Biochemist: The target is an archaeal DUF433 domain-containing protein, with this sequence: MVELNEGLFIVKTKGIVGGVARIKGSRVRVSDIAVDYDYHGLSPEEIAEQYPTISASDVHAALSYYRENPGKIREEIKERENAFKER

The starting binder is a nanobody: ELQLVESGGGLVQAGGSLTVSCAASGDTISDQSLGWSRQAPGKERELVAEITTGGRTYYADTVKGRFTISRDNAKNTLYLQMNSLKPEDTAMYYCAALDLTDGKFFGHWGQGTQVTVSG

A model of the two together, with the target as the first chain:
Amino acid sequence: MVELNEGLFIVKTKGIVGGVARIKGSRVRVSDIAVDYDYHGLSPEEIAEQYPTISASDVHAALSYYRENPGKIREEIKERENAFKER
Amino acid sequence: ELQLVESGGGLVQAGGSLTVSCAASGDTISDQSLGWSRQAPGKERELVAEITTGGRTYYADTVKGRFTISRDNAKNTLYLQMNSLKPEDTAMYYCAALDLTDGKFFGHWGQGTQVTVSG
Repeated sequence: MVELNEGLFIVKTKGIVGGVARIKGSRVRVSDIAVDYDYHGLSPEEIAEQYPTISASDVHAALSYYRENPGKIREEIKERENAFKER
Repeated sequence: ELQLVESGGGLVQAGGSLTVSCAASGDTISDQSLGWSRQAPGKERELVAEITTGGRTYYADTVKGRFTISRDNAKNTLYLQMNSLKPEDTAMYYCAALDLTDGKFFGHWGQGTQVTVSG
């Protein structure tokens, strides 16, 4: 079911995906978009194709947030990767 | 309290297929990033596959095109389908669920299931 999406908002909500920055109306984190863009080299349009519930304008909003908060988002990416590798 | 139990490992011939499963209990996996990591003797643990809270999947280059991660939220179970297996895929496979609380990632880990590929 496709959700109606305002496409312009990045939100943090306690209790939803740990309160991290995400695209409003979805469980897609800004850090997920940052990984697709910087680490996998996908264009914003290619990224949007990976997520049926978000638009290219949502992806651009997430990338803008990432550019304004690069340390925070990179730290989140690193912590997530390390948690999968350490026991 | 989330607990994870892997199963489905075993001995398989090179070129064969195997599915490993990770059954979760004590909590739901629906709001967590989930993954499979593996560790071969003498090697560091590597992330093999991840499925994110948003449903996006990622794979290590060494398994891309051969392995598929999936989840069944109704059964509270994570899967890894492994096709075209190679001897270098031999490892202990661990499932993980990542939770983020107050800015900290807390990983939930299973005991592992051994996959051995001969030939």

How does it sit?

Structural biologist: Every structure and outcome here is computed, and none has been checked by experiment. The nanobody's CDR1 meets target Arg27 and Arg29, while CDR2 reaches across to target Asp36 and Tyr51. CDR3 covers the target's Gly18 loop and the helix carrying Arg80. Several nanobody side chains, including framework Leu47 and Trp109, gather around target Phe84.

Biochemist: What do L98V and L100D do together in CDR3?

Structural biologist: Leu98 rests against target Arg80, Ala83 and Phe84, and Leu100 against target Gly18 and Val20. The mutant ranks lower, so the start remains our reference, the best design so far. No reliable pose emerges. Shortening one leucine and charging the other probably sacrifices hydrophobic contact, but their effects can't be separated.

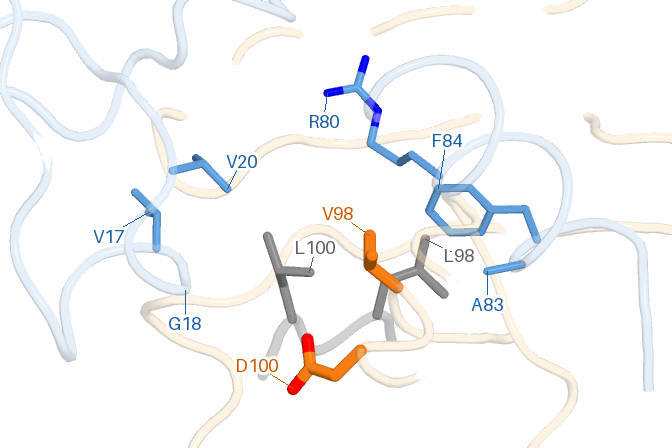
L98V and L100D near target Gly18, Val20, Arg80 and Phe84, with old side chains gray, new ones orange and target residues blue. Each close-up shows one of several predicted models, with close polar atoms joined by dashes; a bond that most other predictions lack is treated as absent in the text.

Biochemist: What about S33D in CDR1?

Structural biologist: Ser33 hydrogen-bonds to target Arg29. The replacement brings a large predicted gain and becomes the reference. Asp33 forms a salt bridge with that arginine and touches target Phe84. A short, negatively charged side chain seems well matched to this arginine-rich patch.

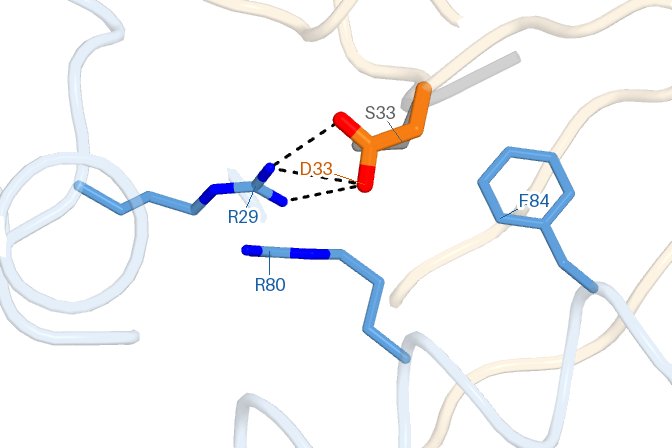
S33D beside target Arg29, Arg80 and Phe84.

Biochemist: And S30P with L100K?

Structural biologist: Ser30 in CDR1 has no consistent partner, while Leu100 lies on target Val17, Gly18 and Val20. Predicted affinity decreases. Pro30 grazes target Arg27, and Lys100 gains a salt bridge to target Glu79 but leaves Val17. The new charge pair may not repay the lost packing, or proline may strain CDR1.

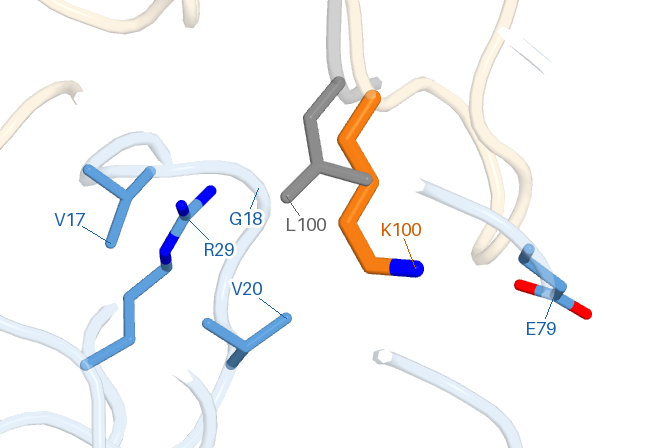
L100K with target Val17, Gly18, Val20 and Glu79.

Biochemist: How does G35V with F105W fare?

Structural biologist: Gly35 in CDR1 just brushes target Phe84, and Phe105 in CDR3 leans on target Glu79 and Arg80. The calculation strongly disfavors the pair. Val35 contacts Phe84, and Trp105 adds target Arg29 and Ala83, but the nanobody's Asp33, Glu50 and Ala96 all lose Phe84. Added bulk may disturb how that ring is seated.

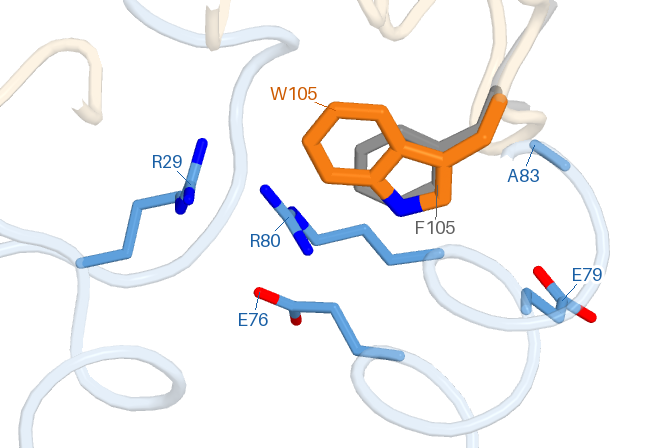
F105W among target Arg29, Glu79, Arg80 and Ala83.

Biochemist: What happens with E50A in CDR2?

Structural biologist: Glu50 lies against target Phe84. The mutant is predicted to bind far worse, and its placement is uncertain. Alanine is probably too small to support this side of the aromatic ring.

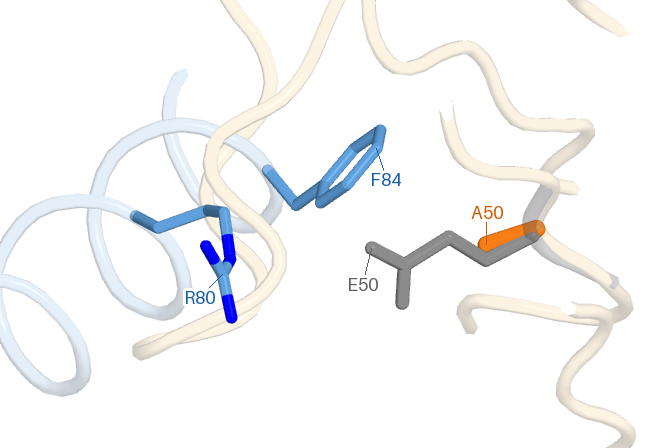
E50A near target Arg80 and Phe84.

Biochemist: And G35H together with R56A?

Structural biologist: Gly35 sits at the edge of target Phe84. Arg56 in CDR2 makes a salt bridge to target Asp36 and lies along target Gln50 and Tyr51. This is a large predicted loss, with no dependable pose to inspect. Histidine could crowd the ring, and alanine cannot pair with an acid, so either might be responsible.

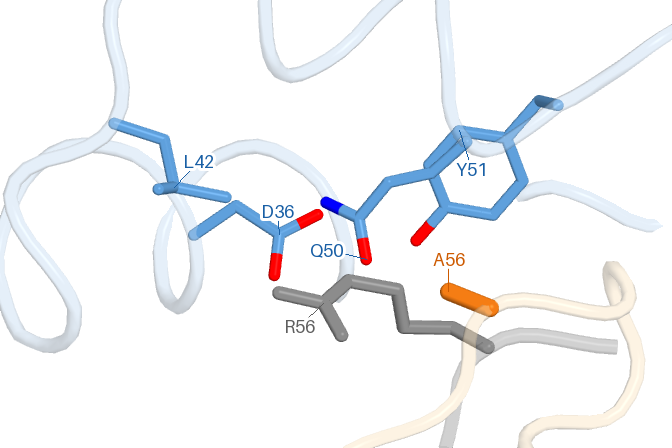
R56A with target Asp36, Leu42, Gln50 and Tyr51.

Biochemist: What about T53L plus F105Y?

Structural biologist: Thr53 in CDR2 touches target Val17 and hydrogen-bonds to the backbone of target Arg27; Phe105 contacts target Glu79 and Arg80. Predicted affinity increases, and both replacements join the reference. Leu53 spreads over target Val17, Arg27 and Arg29, while Tyr105 keeps the ring's contacts and hydrogen-bonds to Arg29. Broader packing or the new bond could explain it; this mutant alone can't say which.

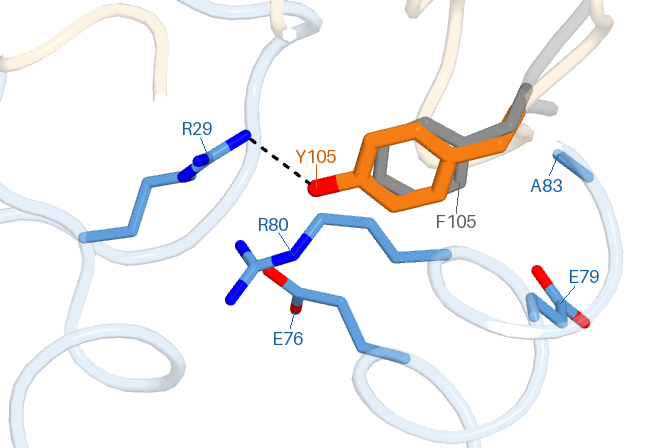
F105Y beside target Arg29, Glu79 and Arg80.

Biochemist: Suppose G35V is paired with E50I?

Structural biologist: Gly35 skims target Phe84, and Glu50 touches that ring while pairing with target Arg80 in this reference. The mutant ranks far lower and cannot be placed with confidence. Two branched side chains may overfill the space around Phe84. Isoleucine also gives up the charge, so the cause remains open.

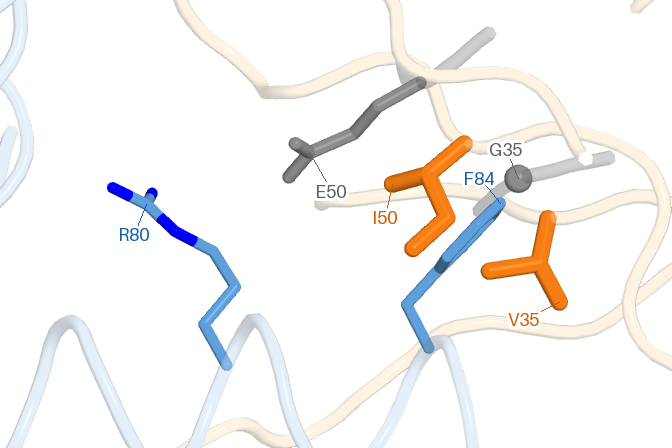
G35V and E50I near target Arg80 and Phe84.

Biochemist: What does G54V do in CDR2?

Structural biologist: Gly54 has no persistent target contact in the reference. Valine is favored by the calculation and is carried forward. It nestles against target Arg27, Val28 and Tyr51, probably burying surface that glycine leaves uncovered.

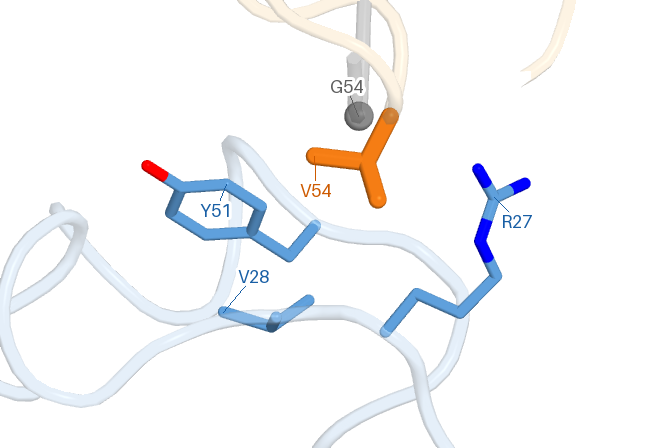
G54V with target Arg27, Val28 and Tyr51.

Biochemist: And L53E next door?

Structural biologist: Leu53 covers target Val17, Arg27 and Arg29. Predicted affinity is about unchanged, so the reference keeps leucine. Glu53 retains only Arg27, now with a salt bridge, and nanobody Asp33 loses target Phe84. Charge pairing seems to offset the reduced packing.

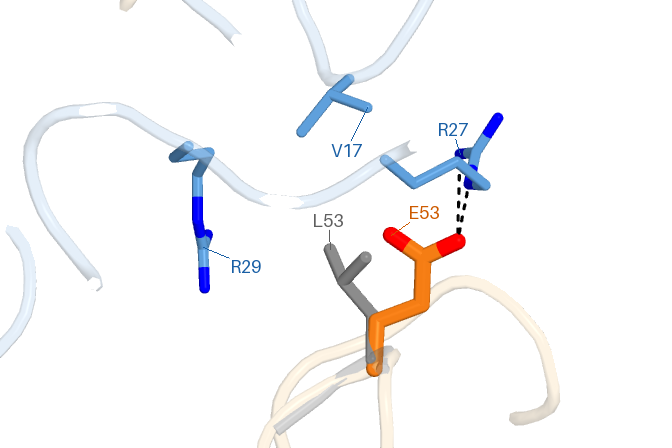
L53E beside target Val17, Arg27 and Arg29.

Biochemist: How about E50T?

Structural biologist: Glu50 pairs with target Arg80 and touches target Phe84. The mutant ranks about level and isn't kept. Thr50 gives up the salt bridge but still meets Phe84, and nanobody Tyr105 gains a hydrogen bond to Arg80. Set beside the alanine result, this suggests that supporting the ring matters more here than charge.

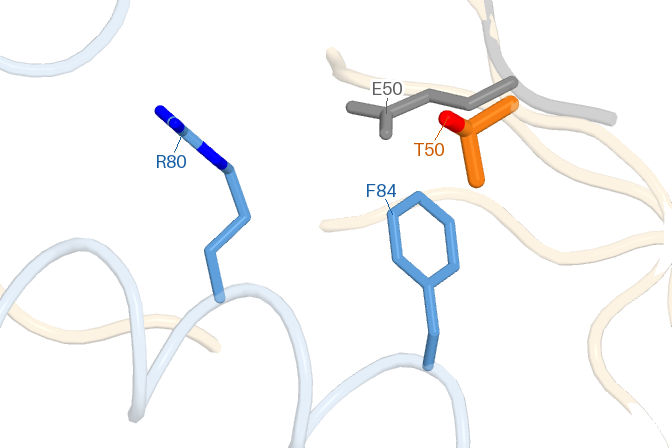
E50T near target Arg80 and Phe84.

Biochemist: What comes of T101S in CDR3?

Structural biologist: Thr101 makes only glancing contact with target Gly18. The calculation has no real preference, and threonine stays. Serine touches just as lightly, so the missing methyl group probably contributes little.

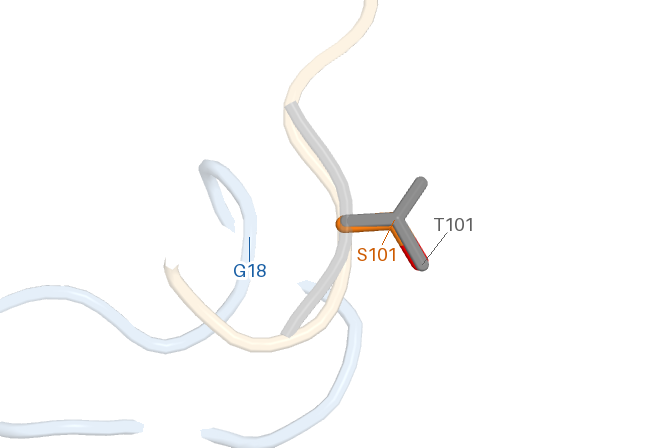
T101S beside target Gly18.

Biochemist: And T101S combined with Y105R?

Structural biologist: Thr101 grazes target Gly18, while Tyr105 hydrogen-bonds to target Arg29 and rests on target Glu79 and Arg80. The pair is predicted to bind worse. Ser101 has no stable contact, and Arg105 keeps the packing but brings positive charge close to both target arginines. Since T101S alone is neutral, Arg105 is the likelier cause.

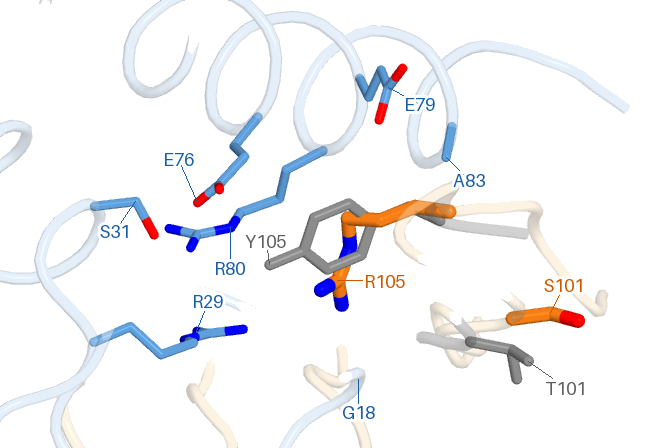
T101S and Y105R with target Gly18, Arg29, Glu79 and Arg80.

Biochemist: What about G103R and F106H, also in CDR3?

Structural biologist: Gly103 shares a backbone hydrogen bond with target Gly18, and Phe106 has no regular target partner. The ranking hardly moves, and neither is adopted. Arg103 preserves that bond and adds contact with target Gly19 and Val20, but approaches target Lys12. Extra packing and repulsion may cancel. His106 remains unengaged.

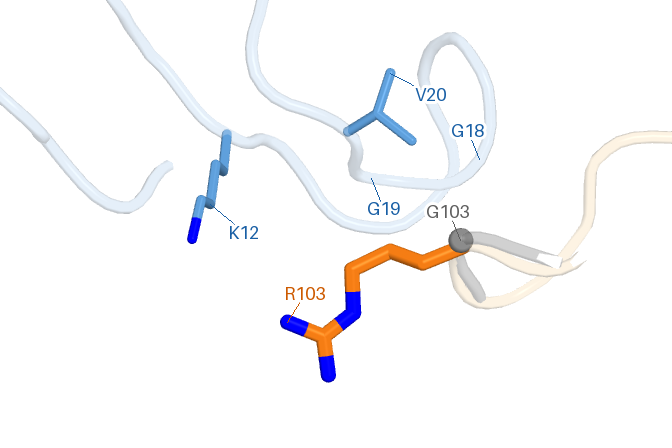
G103R among target Lys12, Gly18, Gly19 and Val20.

Biochemist: What does Y105R do alone?

Structural biologist: It removes the tyrosine spanning target Arg29, Glu79 and Arg80, and the result is a predicted loss. Arg105 holds on to Glu79 only. The contacts differ between the two arginine mutants, but both suggest that a neutral ring suits this largely positive neighborhood better.

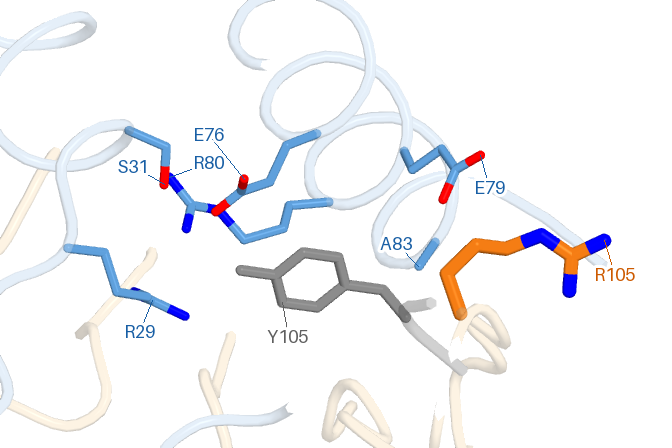
Y105R near target Arg29, Glu79 and Arg80.

Biochemist: And G35N with V54A?

Structural biologist: Gly35 lightly meets target Phe84, and Val54 contacts target Arg27, Val28 and Tyr51. This mutant is disfavored by the calculation. Ala54 no longer reaches Arg27. Asn35 presses on Phe84, while nanobody Ser37 and Leu47 lose their contacts with it. Both thinner packing at 54 and crowding at 35 are plausible causes.

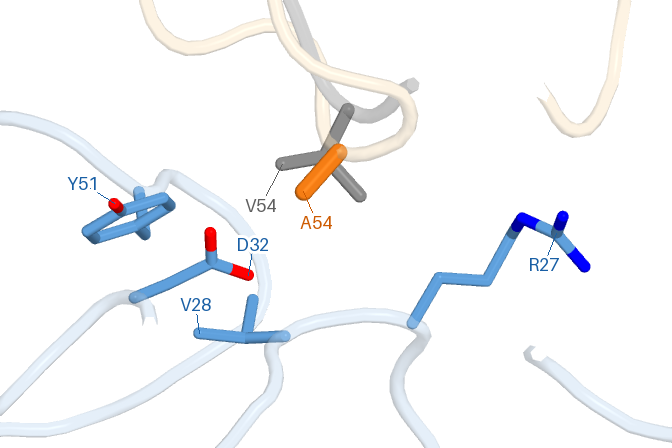
V54A with target Arg27, Val28, Asp32 and Tyr51.

Biochemist: What if Y105F restores the starting residue?

Structural biologist: Tyr105 offers its hydroxyl to target Arg29 and its ring to target Glu79 and Arg80. Predicted binding is much the same, and tyrosine stays. Phe105 keeps the packing without the hydrogen bond. The hydroxyl therefore looks dispensable, which hints that T53L supplies more of their joint predicted gain.

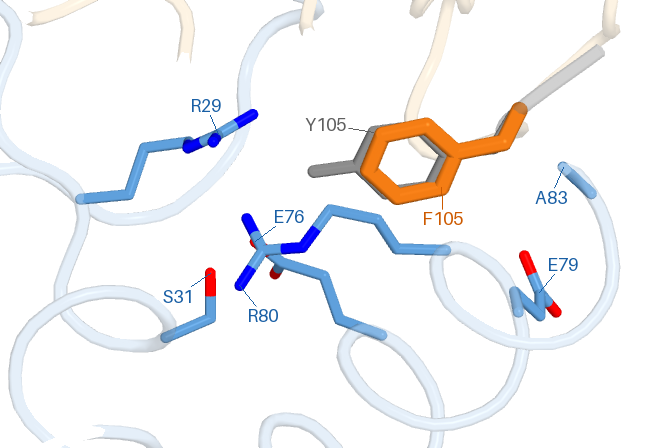
Y105F beside target Arg29, Glu79 and Arg80.

Biochemist: How does D33Y fare?

Structural biologist: In this reference Asp33 forms salt bridges with target Arg29 and Arg80 and touches target Phe84. Predicted affinity decreases sharply. Tyr33 merely lies against Arg29, while nanobody Leu53 loses that arginine and Leu98 loses Arg80. The bulky, neutral ring probably costs the charge pairing and unsettles its neighbors too.

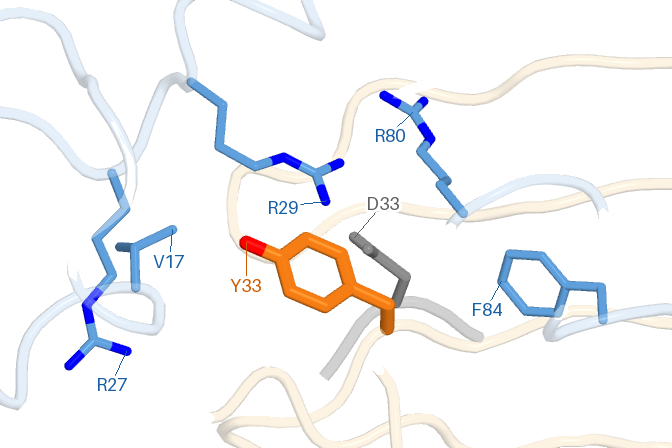
D33Y among target Arg27, Arg29, Arg80 and Phe84.

Biochemist: And S30G with R56K?

Structural biologist: The backbone of Ser30 now hydrogen-bonds to target Arg27, and Arg56 pairs with target Asp36 while touching target Gln50 and Tyr51. The mutant ranks about even, leaving the reference in place. Gly30 disengages, and nanobody Asp31 loses its salt bridge to Arg27. Lys56 keeps arginine's partners and adds a hydrogen bond to Gln50, so either positive side chain appears to serve.

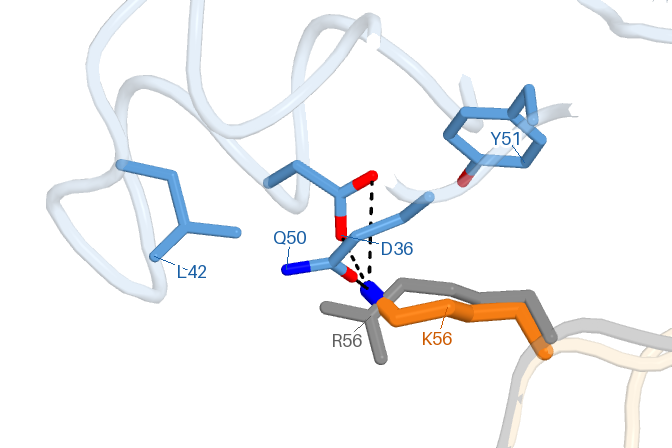
R56K with target Asp36, Gln50 and Tyr51.

Biochemist: Which design ranks highest overall?

Structural biologist: The one carrying S33D, T53L, G54V and F105Y. It ranks far above the start, with a confidently predicted interface. Its sequence is: ELQLVESGGGLVQAGGSLTVSCAASGDTISDQDLGWSRQAPGKERELVAEITLVGRTYYADTVKGRFTISRDNAKNTLYLQMNSLKPEDTAMYYCAALDLTDGKYFGHWGQGTQVTVSG

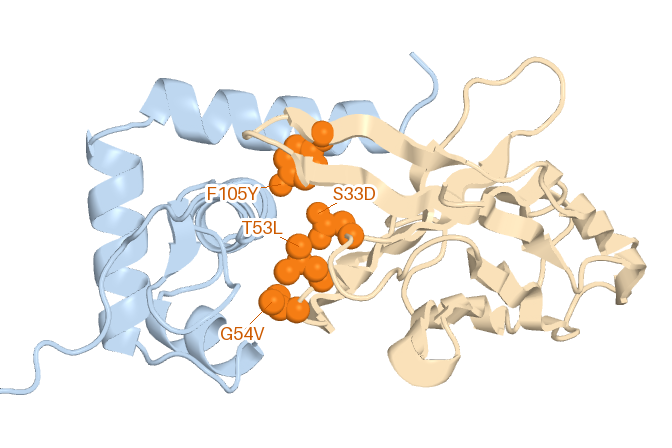
The whole final complex, with the target pale blue, the nanobody pale orange and side chains that differ from the start as orange spheres.

Biochemist: So what does this target want from a binder?

Structural biologist: The predictions favor a short acid at nanobody position 33, between target Arg29 and Arg80, and a snug seat for target Phe84. Nanobody Leu47, Glu50, Ala96, Leu98 and Trp109 line that seat, with threonine an acceptable alternative at 50. In CDR2 they favor valine at 54, accept leucine or glutamate at 53, and allow arginine or lysine at 56, facing target Asp36. At 105, phenylalanine and tyrosine do about equally well.

They disfavor tyrosine at 33, alanine at 50 and arginine at 105. They also lean toward keeping the nanobody's Gly35 small and its Leu98 and Leu100 intact, though that evidence comes only from paired replacements. Added bulk seems to pay where it covers open target surface, and to cost where it displaces the side chains already holding Phe84.